# Mutants of a minibinder against UPF0270 protein PSPTO_1630

The target is UPF0270 protein PSPTO_1630 from Pseudomonas syringae pv. tomato.

Target sequence: MLIPYDQLEPDTLTRLIEDFVTREGTDNGDETPLQTRVLRVRHALTKGQAVIFFDLESQQCQLMLKHDVPKEFFD

Starting binder sequence: SREERKRRLARELILIFRAALRLLFAKSEEDAERLERLLDEIIARFRREGRPISNRNFPEVFRETAQAYRRWKAAQ

Backbone model:
């Protein structure tokens, strides 16, 4: 389920972004500083290119790229 | 039937809403109980407007519940 990112507590949103950046950056040889990668993800959220998804099975939120989310969750 | 599937989906979505709201906002059982009551009120309003909850309007219902909860907290 899609969670509107702007309804999250700031610390919660920051943690979700950092979790995503840490997971996505380690295997690609990316040398971009962590803070810069976090800012890029924040911009992607504001543009709707990234979303917060609540996963029913795990009962946890995760950041995902919009392109990876099934179309049934969008208008 | 189509109607039966819609009712099952609605019940499942209510449980998902409750889990997500509790995870993201509740600091106490009082918070959790208030979130659930606010959610029920918003879902009932959506139904009266001809807009039963679905995968597609989940973010809107969530946003309205979160905003109502913040107003309640600010008035405490």
């Amino acid at each position: 389920m899609l969670i509107p990112y702007d309804q999250l507590e700031p610390d919660t949103l920051t943690r979700l972004i950092e979790d995503f950046v840490t997971r996505e950056g380690t295997d690609n040889g990316d040398e971009t500083p962590l803070q810069t990668r976090v800012l890029r993800v924040r911009h992607a959220l504001t543009k709707g290119q990234a979303v917060i998804f609540f996963d029913l099975e795990s009962q946890q939120c995760q950041l995902m790229l919009k392109h990876d989310v099934p179309k049934e969750f969008f208008d | 039937s189509r109607e039966e599937r819609k009712r099952r989906l609605a019940r499942e979505l209510i449980l998902i809403f409750r889990a997500a709201l509790r995870l993201l906002f509740a600091k106490s059982e009082e918070d959790a109980e208030r979130l659930e009551r606010l959610l029920d009120e918003i879902i009932a309003r959506f139904r009266r407007e001809g807009r039963p909850i679905s995968n597609r309007n989940f973010p809107e219902v969530f946003r309205e519940t979160a905003q109502a909860y913040r107003r309640w907290k600010a008035a405490q």

All structures and binding changes described here are computational predictions, not experimental observations.

## I16V+L24S

In the binder's first helix, I16 rests against target M1, F54 and L56, and L24 against target L8 and C61. When I16V+L24S is applied, contact with the target should weaken, so the starting sequence remains the working design. V16 keeps the same partners, but S24 only grazes the target, suggesting that the cost lies in losing leucine's hydrophobic packing.

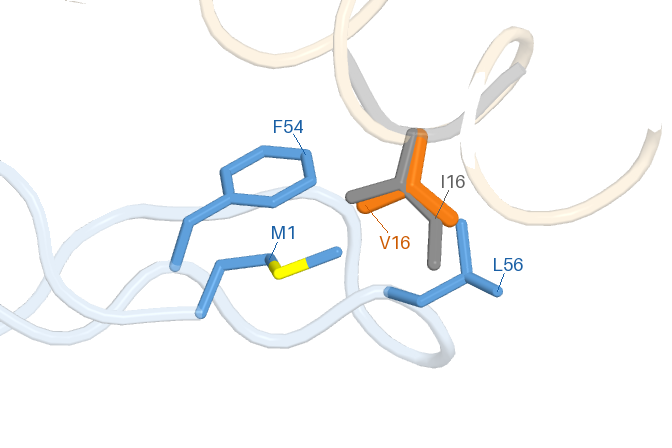
I16V beside target M1, F54 and L56, with the old side chain gray, the new one orange and target residues blue. In every panel, a dashed line is a polar contact in that particular model; the text goes by what most predictions agree on, which may be fewer bonds.

## E12R+I16A

Binder E12 has no stable target contact, while I16, a turn away, meets target M1, F54 and L56. Scoring E12R+I16A suggests far better binding, and this mutant becomes the working design. A16 retains those partners, and binder R12 and L15 now reach target L56. Alanine may let the helix settle closer, although its effect cannot be separated from arginine's.

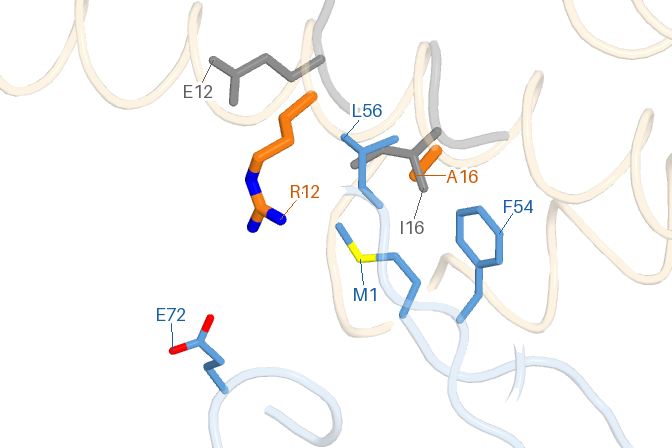
E12R+I16A with target M1, F54, L56 and E72.

## A19T+R56K+Q67Y

Binder A19 touches target F54, R56 lies against target D75, and Q67 brushes target Q7. Compared with the working design, this mutant is predicted to bind far more weakly and is set aside. T19 adds target Q59, but K56 makes only glancing contacts and Y67 no steady ones. Binder A16 and L23 both lose target F54, so disturbed packing around that ring may contribute.

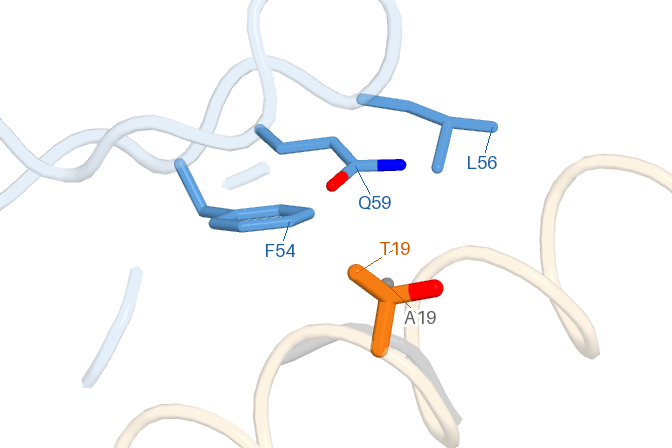
A19T with target F54, L56 and Q59.

## A16M+P59I+R70N

Binder A16 sits against target M1, F54 and L56, P59 touches target L2, and R70 hydrogen-bonds to the backbone and side chain of target Q7. A16M+P59I+R70N is expected to make binding far inferior to that of the working design. M16 loses target F54, I59 shifts to target P4, and N70 keeps only the backbone bond. Crowding at position 16 and shorter reach at 70 are both plausible causes.

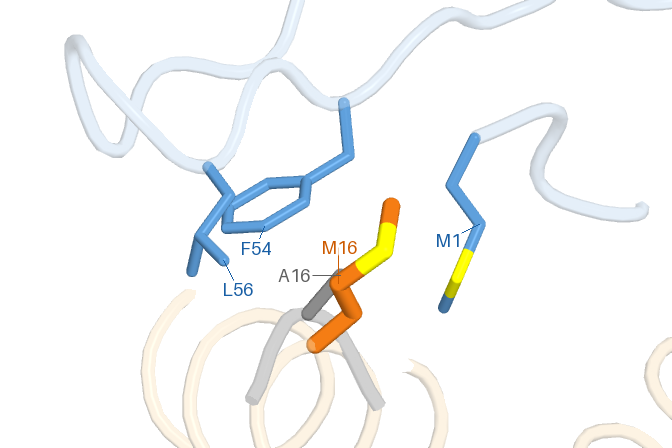
A16M with target M1, F54 and L56.

## L23N+K27L+F58M

Binder L23 contacts target F54, K27 skims target E9, and F58 covers target M1 and I3. If the binder carries L23N+K27L+F58M, it is predicted to bind much less strongly. N23 gains a hydrogen bond to the backbone of target Q59, but L27 has no steady partner and M58 loses target I3. Binder L13, L15 and A16 also lose packing, which the new bond presumably cannot offset.

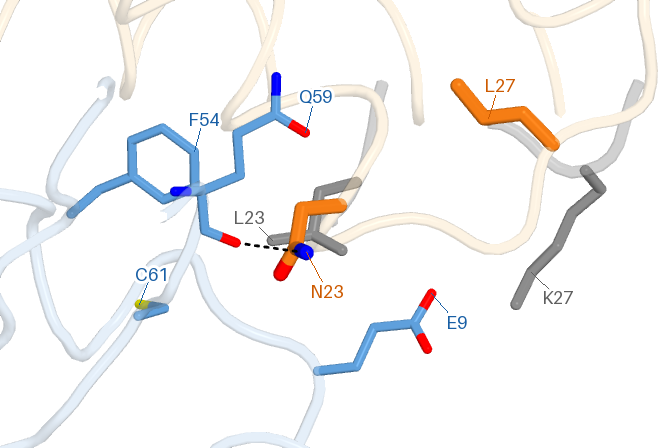
L23N+K27L with target E9, F54, Q59 and C61.

## F62V+R70Q

In the binder's third helix, F62 lies over target I3 and P4, and R70 hydrogen-bonds to target Q7. With F62V+R70Q, the modelled binder grips the target far worse. V62 retains only target P4, and Q70 makes no lasting contact. Both replacements appear too short to span the original distances.

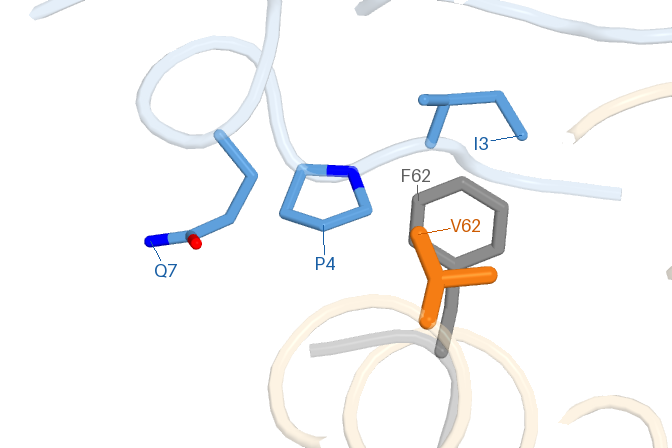
F62V with target I3, P4 and Q7.

## N55K

Binder N55, in the loop before the third helix, touches target F73. When N55K is applied, predicted binding stays about the same, and the mutation is not kept. K55 adds a salt bridge to target E72 and contact with target M1, while binder A16 loses target M1 and F54. These gains and losses may cancel.

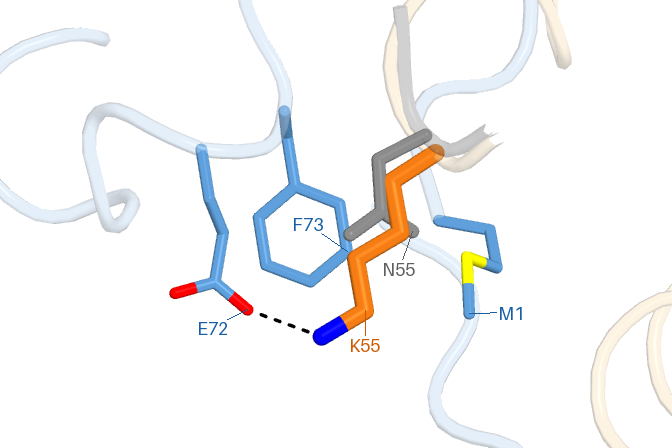
N55K with target M1, E72 and F73.

## F17L+A19V+I42V

Binder A19 touches target F54, whereas F17 and the second-helix residue I42 have no steady target contact. Scoring F17L+A19V+I42V suggests better binding, and all three mutations enter the working design. V19 spans target F54, L56 and Q59, although binder L23 loses target F54. Valine plausibly fills out this largely hydrophobic patch, but L17 and V42, still without steady contacts, could help indirectly.

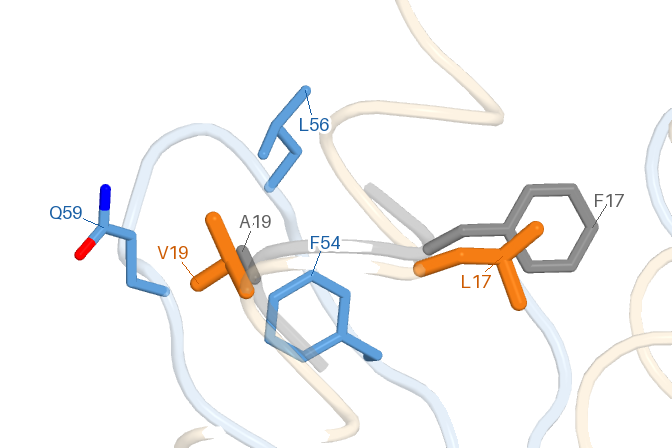
F17L+A19V with target F54, L56 and Q59.

## F25N+N55Y+R63S

Binder F25 grazes target Q7, N55 touches target F73, and R63 lies along target P4 and Q7 while pairing with target D6. This mutant and the working design are predicted to bind about equally, so the latter stays. S63 gives up the salt bridge, N25 hydrogen-bonds to the backbone of target Q7, and Y55 adds target M1. The bridge therefore seems either dispensable or replaceable by other contacts.

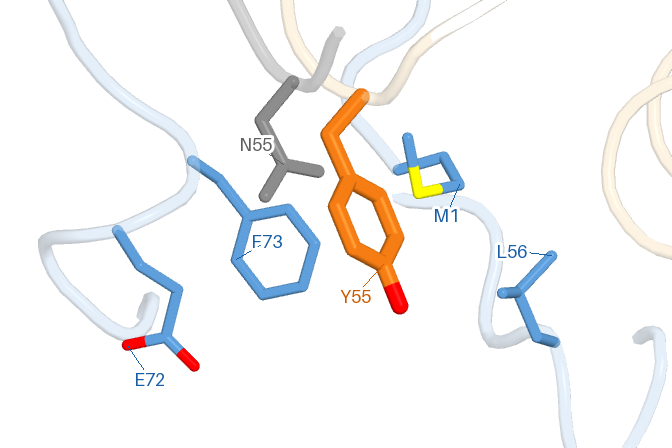
N55Y with target M1, L56, E72 and F73.

## L15N+L23N+F25T

Binder L15 rests on target L56, while L23 and F25 touch the target only lightly. L15N+L23N+F25T is expected to leave binding on par with the working design and is not retained. N15 just brushes target L56, N23 brushes target Q59, and T25 has no stable partner. These positions probably lie at the interface rim in this design, where polar side chains can remain solvated.

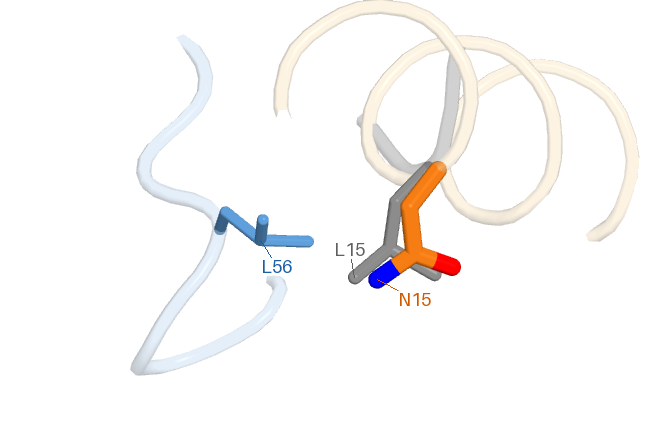
L15N with target L56.

## R34A+E64L+R70K

Binder R34 and E64, in the second and third helices, lack steady target contacts, while R70 hydrogen-bonds to target Q7. If given R34A+E64L+R70K, the binder is predicted to bind about as strongly, and the working design stands. K70 reproduces the bonds to both the backbone and side chain of target Q7, suggesting that either long, positively charged donor serves here.

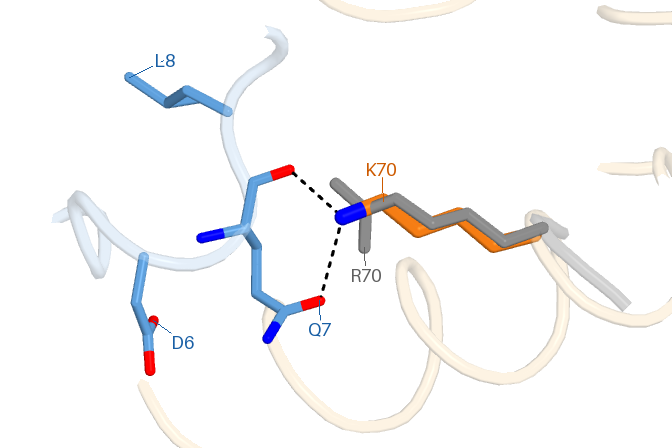
R70K with target D6, Q7 and L8.

## L15V+F58A+R63N

Binder L15 contacts target L56, F58 covers target M1, L2 and I3, and R63 engages target P4, D6 and Q7. With L15V+F58A+R63N, the binder's predicted grip is far worse. The mutant cannot be placed reliably on the target, so contacts offer no explanation. Shortening several interface side chains together may simply remove too much support.

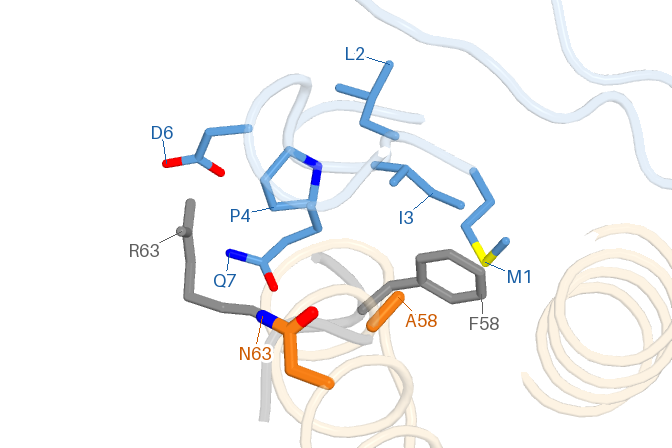
F58A+R63N with target M1, L2, I3, P4, D6 and Q7.

## F58V

Binder F58, early in the third helix, lies across target M1, L2 and I3. When F58V is applied, contact with the target should strengthen slightly, and the mutation joins the working design. V58 touches only target M1, but binder L17 now reaches that residue too, and L23 regains target F54. A compact branched side chain may allow the first helix to seat better.

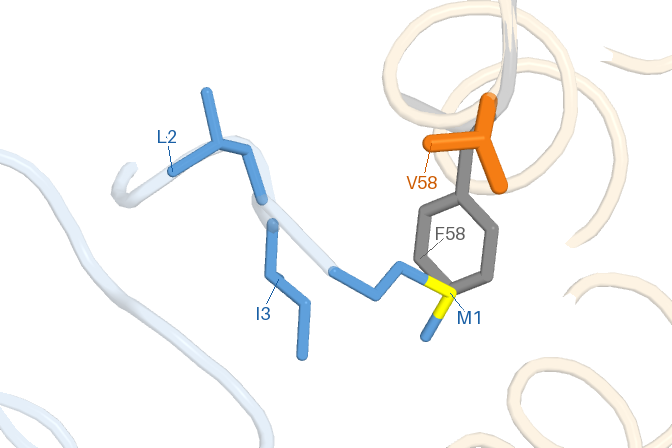
F58V with target M1, L2 and I3.

## L13Y+N55L+R70S

Binder L13 touches target M1, N55 touches target F73, and R70 bonds to target Q7. Scoring L13Y+N55L+R70S suggests far poorer binding. No dependable bound structure emerges, leaving the cause uncertain. Serine is probably too short to replace arginine's hydrogen bonds, and tyrosine might crowd target M1.

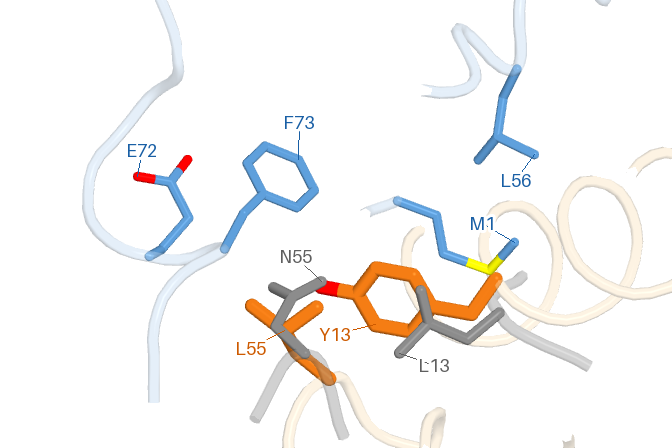
L13Y+N55L with target M1, L56, E72 and F73.

## R56I

The binder's loop residue R56 lies against target D75. The R56I mutant and the working design bind about the same in the prediction, so arginine stays. I56 keeps that contact without a charge, which implies that electrostatic attraction contributes little at this position.

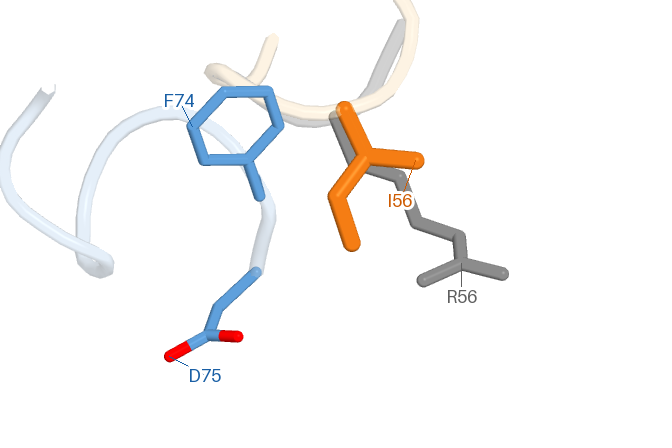
R56I with target F74 and D75.

## A16Y+F62L

Binder A16 meets target M1, F54 and L56, and F62 meets target I3, P4 and Q7. A16Y+F62L makes computed binding far inferior to that of the working design. L62 keeps the same partners, but binder Y16 and V19 lose target F54, and a salt bridge from binder R12 to target E57 disappears. Tyrosine may wedge the first helix away, though a cost from leucine cannot be excluded.

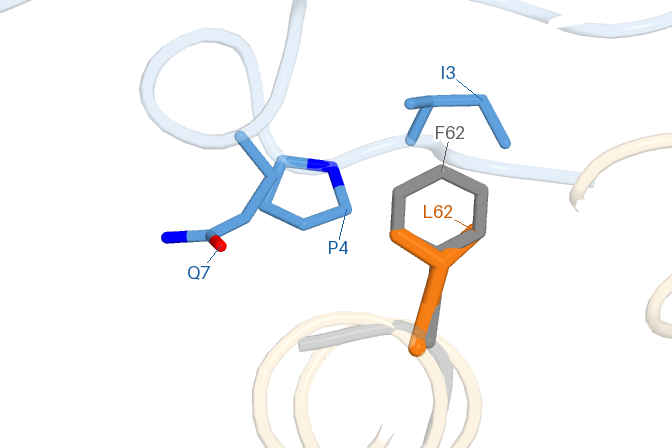
F62L with target I3, P4 and Q7.

## A16W+N55R+V58Y

Binder A16 and V58 both adjoin target M1, and N55 touches target F73. If mutated to A16W+N55R+V58Y, the binder is expected to bind much less strongly. W16 spreads over target M1, L2, I3 and F54, both new aromatics hydrogen-bond to the target backbone, and R55 moves to target D75. However, binder R12, L15 and L17 lose contacts, suggesting that the added bulk displaces neighboring interactions.

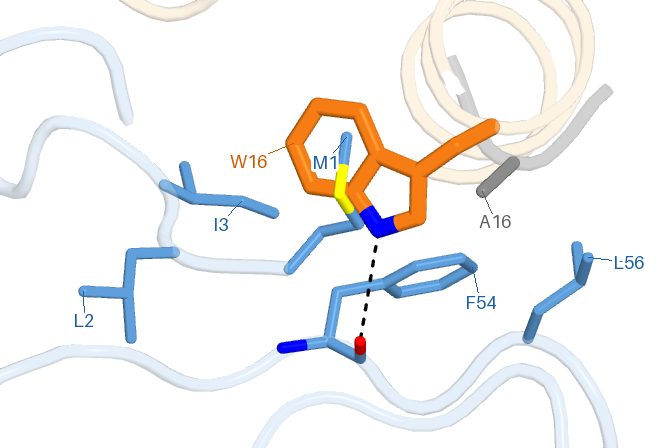
A16W with target M1, L2, I3, F54 and L56.

## L13I+A20Y+F62L

Binder L13 contacts target M1, A20 faces target F54, and F62 covers target I3, P4 and Q7. With L13I+A20Y+F62L, the modelled grip on the target is far worse. Y20 adds target M1 and I3, but I13 and L62 scarcely reach their partners, and binder L24 loses target L8 and C61. The large ring may prop the two surfaces apart.

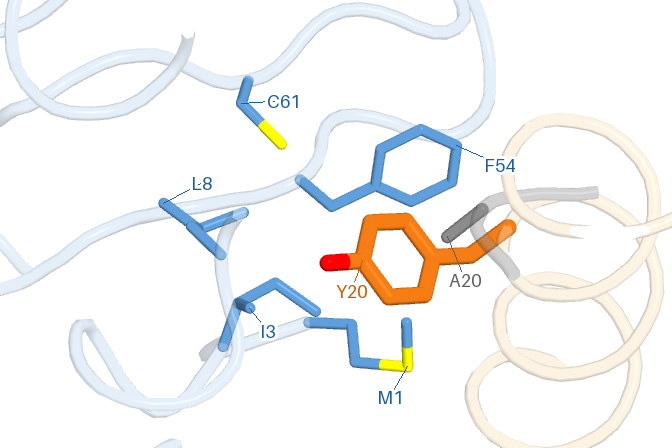
A20Y with target M1, I3, L8, F54 and C61.

## E12R+I16A+F17L+A19V+I42V+F58V

The best design overall carries these six mutations and is predicted to bind far better than the starting sequence.

Final binder sequence: SREERKRRLARRLILALRVALRLLFAKSEEDAERLERLLDEVIARFRREGRPISNRNVPEVFRETAQAYRRWKAAQ

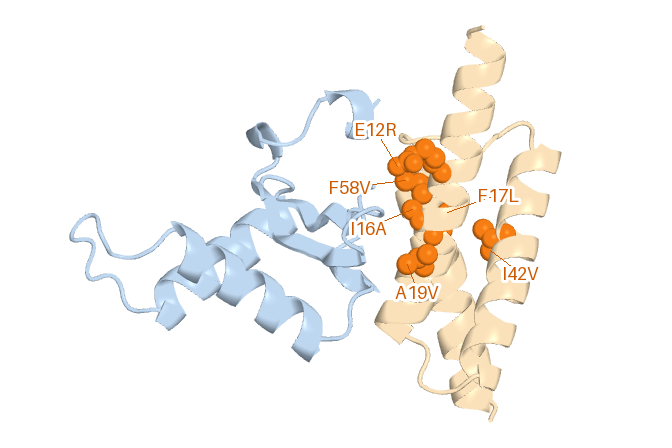
The final complex, with the target pale blue, the binder pale orange and side chains that differ from the start as orange spheres.

The predictions favor a first helix that fits closely against the hydrophobic patch formed by target M1, F54 and L56. On the binder, this means alanine at 16 and 20 and valine at 19, surrounded by leucines, with L24 covering target L8 and C61 and R12 pairing with target E57. Most of these preferences are inferred from combined mutations.

Along the target's N-terminal segment, the favored binder has valine at 58, by a slight margin over phenylalanine, phenylalanine at 62 over target I3, P4 and Q7, and arginine or lysine at 70 to hydrogen-bond with target Q7. Binder positions 15, 23, 25, 55, 56 and 63 accept some substitutions, depending on the accompanying mutations.

The predictions disfavor mutants with bulky residues at binder positions 16 or 20, serine at 24, smaller aliphatic residues at 62, or shorter neutral residues at 70. Extra contacts from a large side chain appear to be a poor trade when they cost the close packing of its neighbors.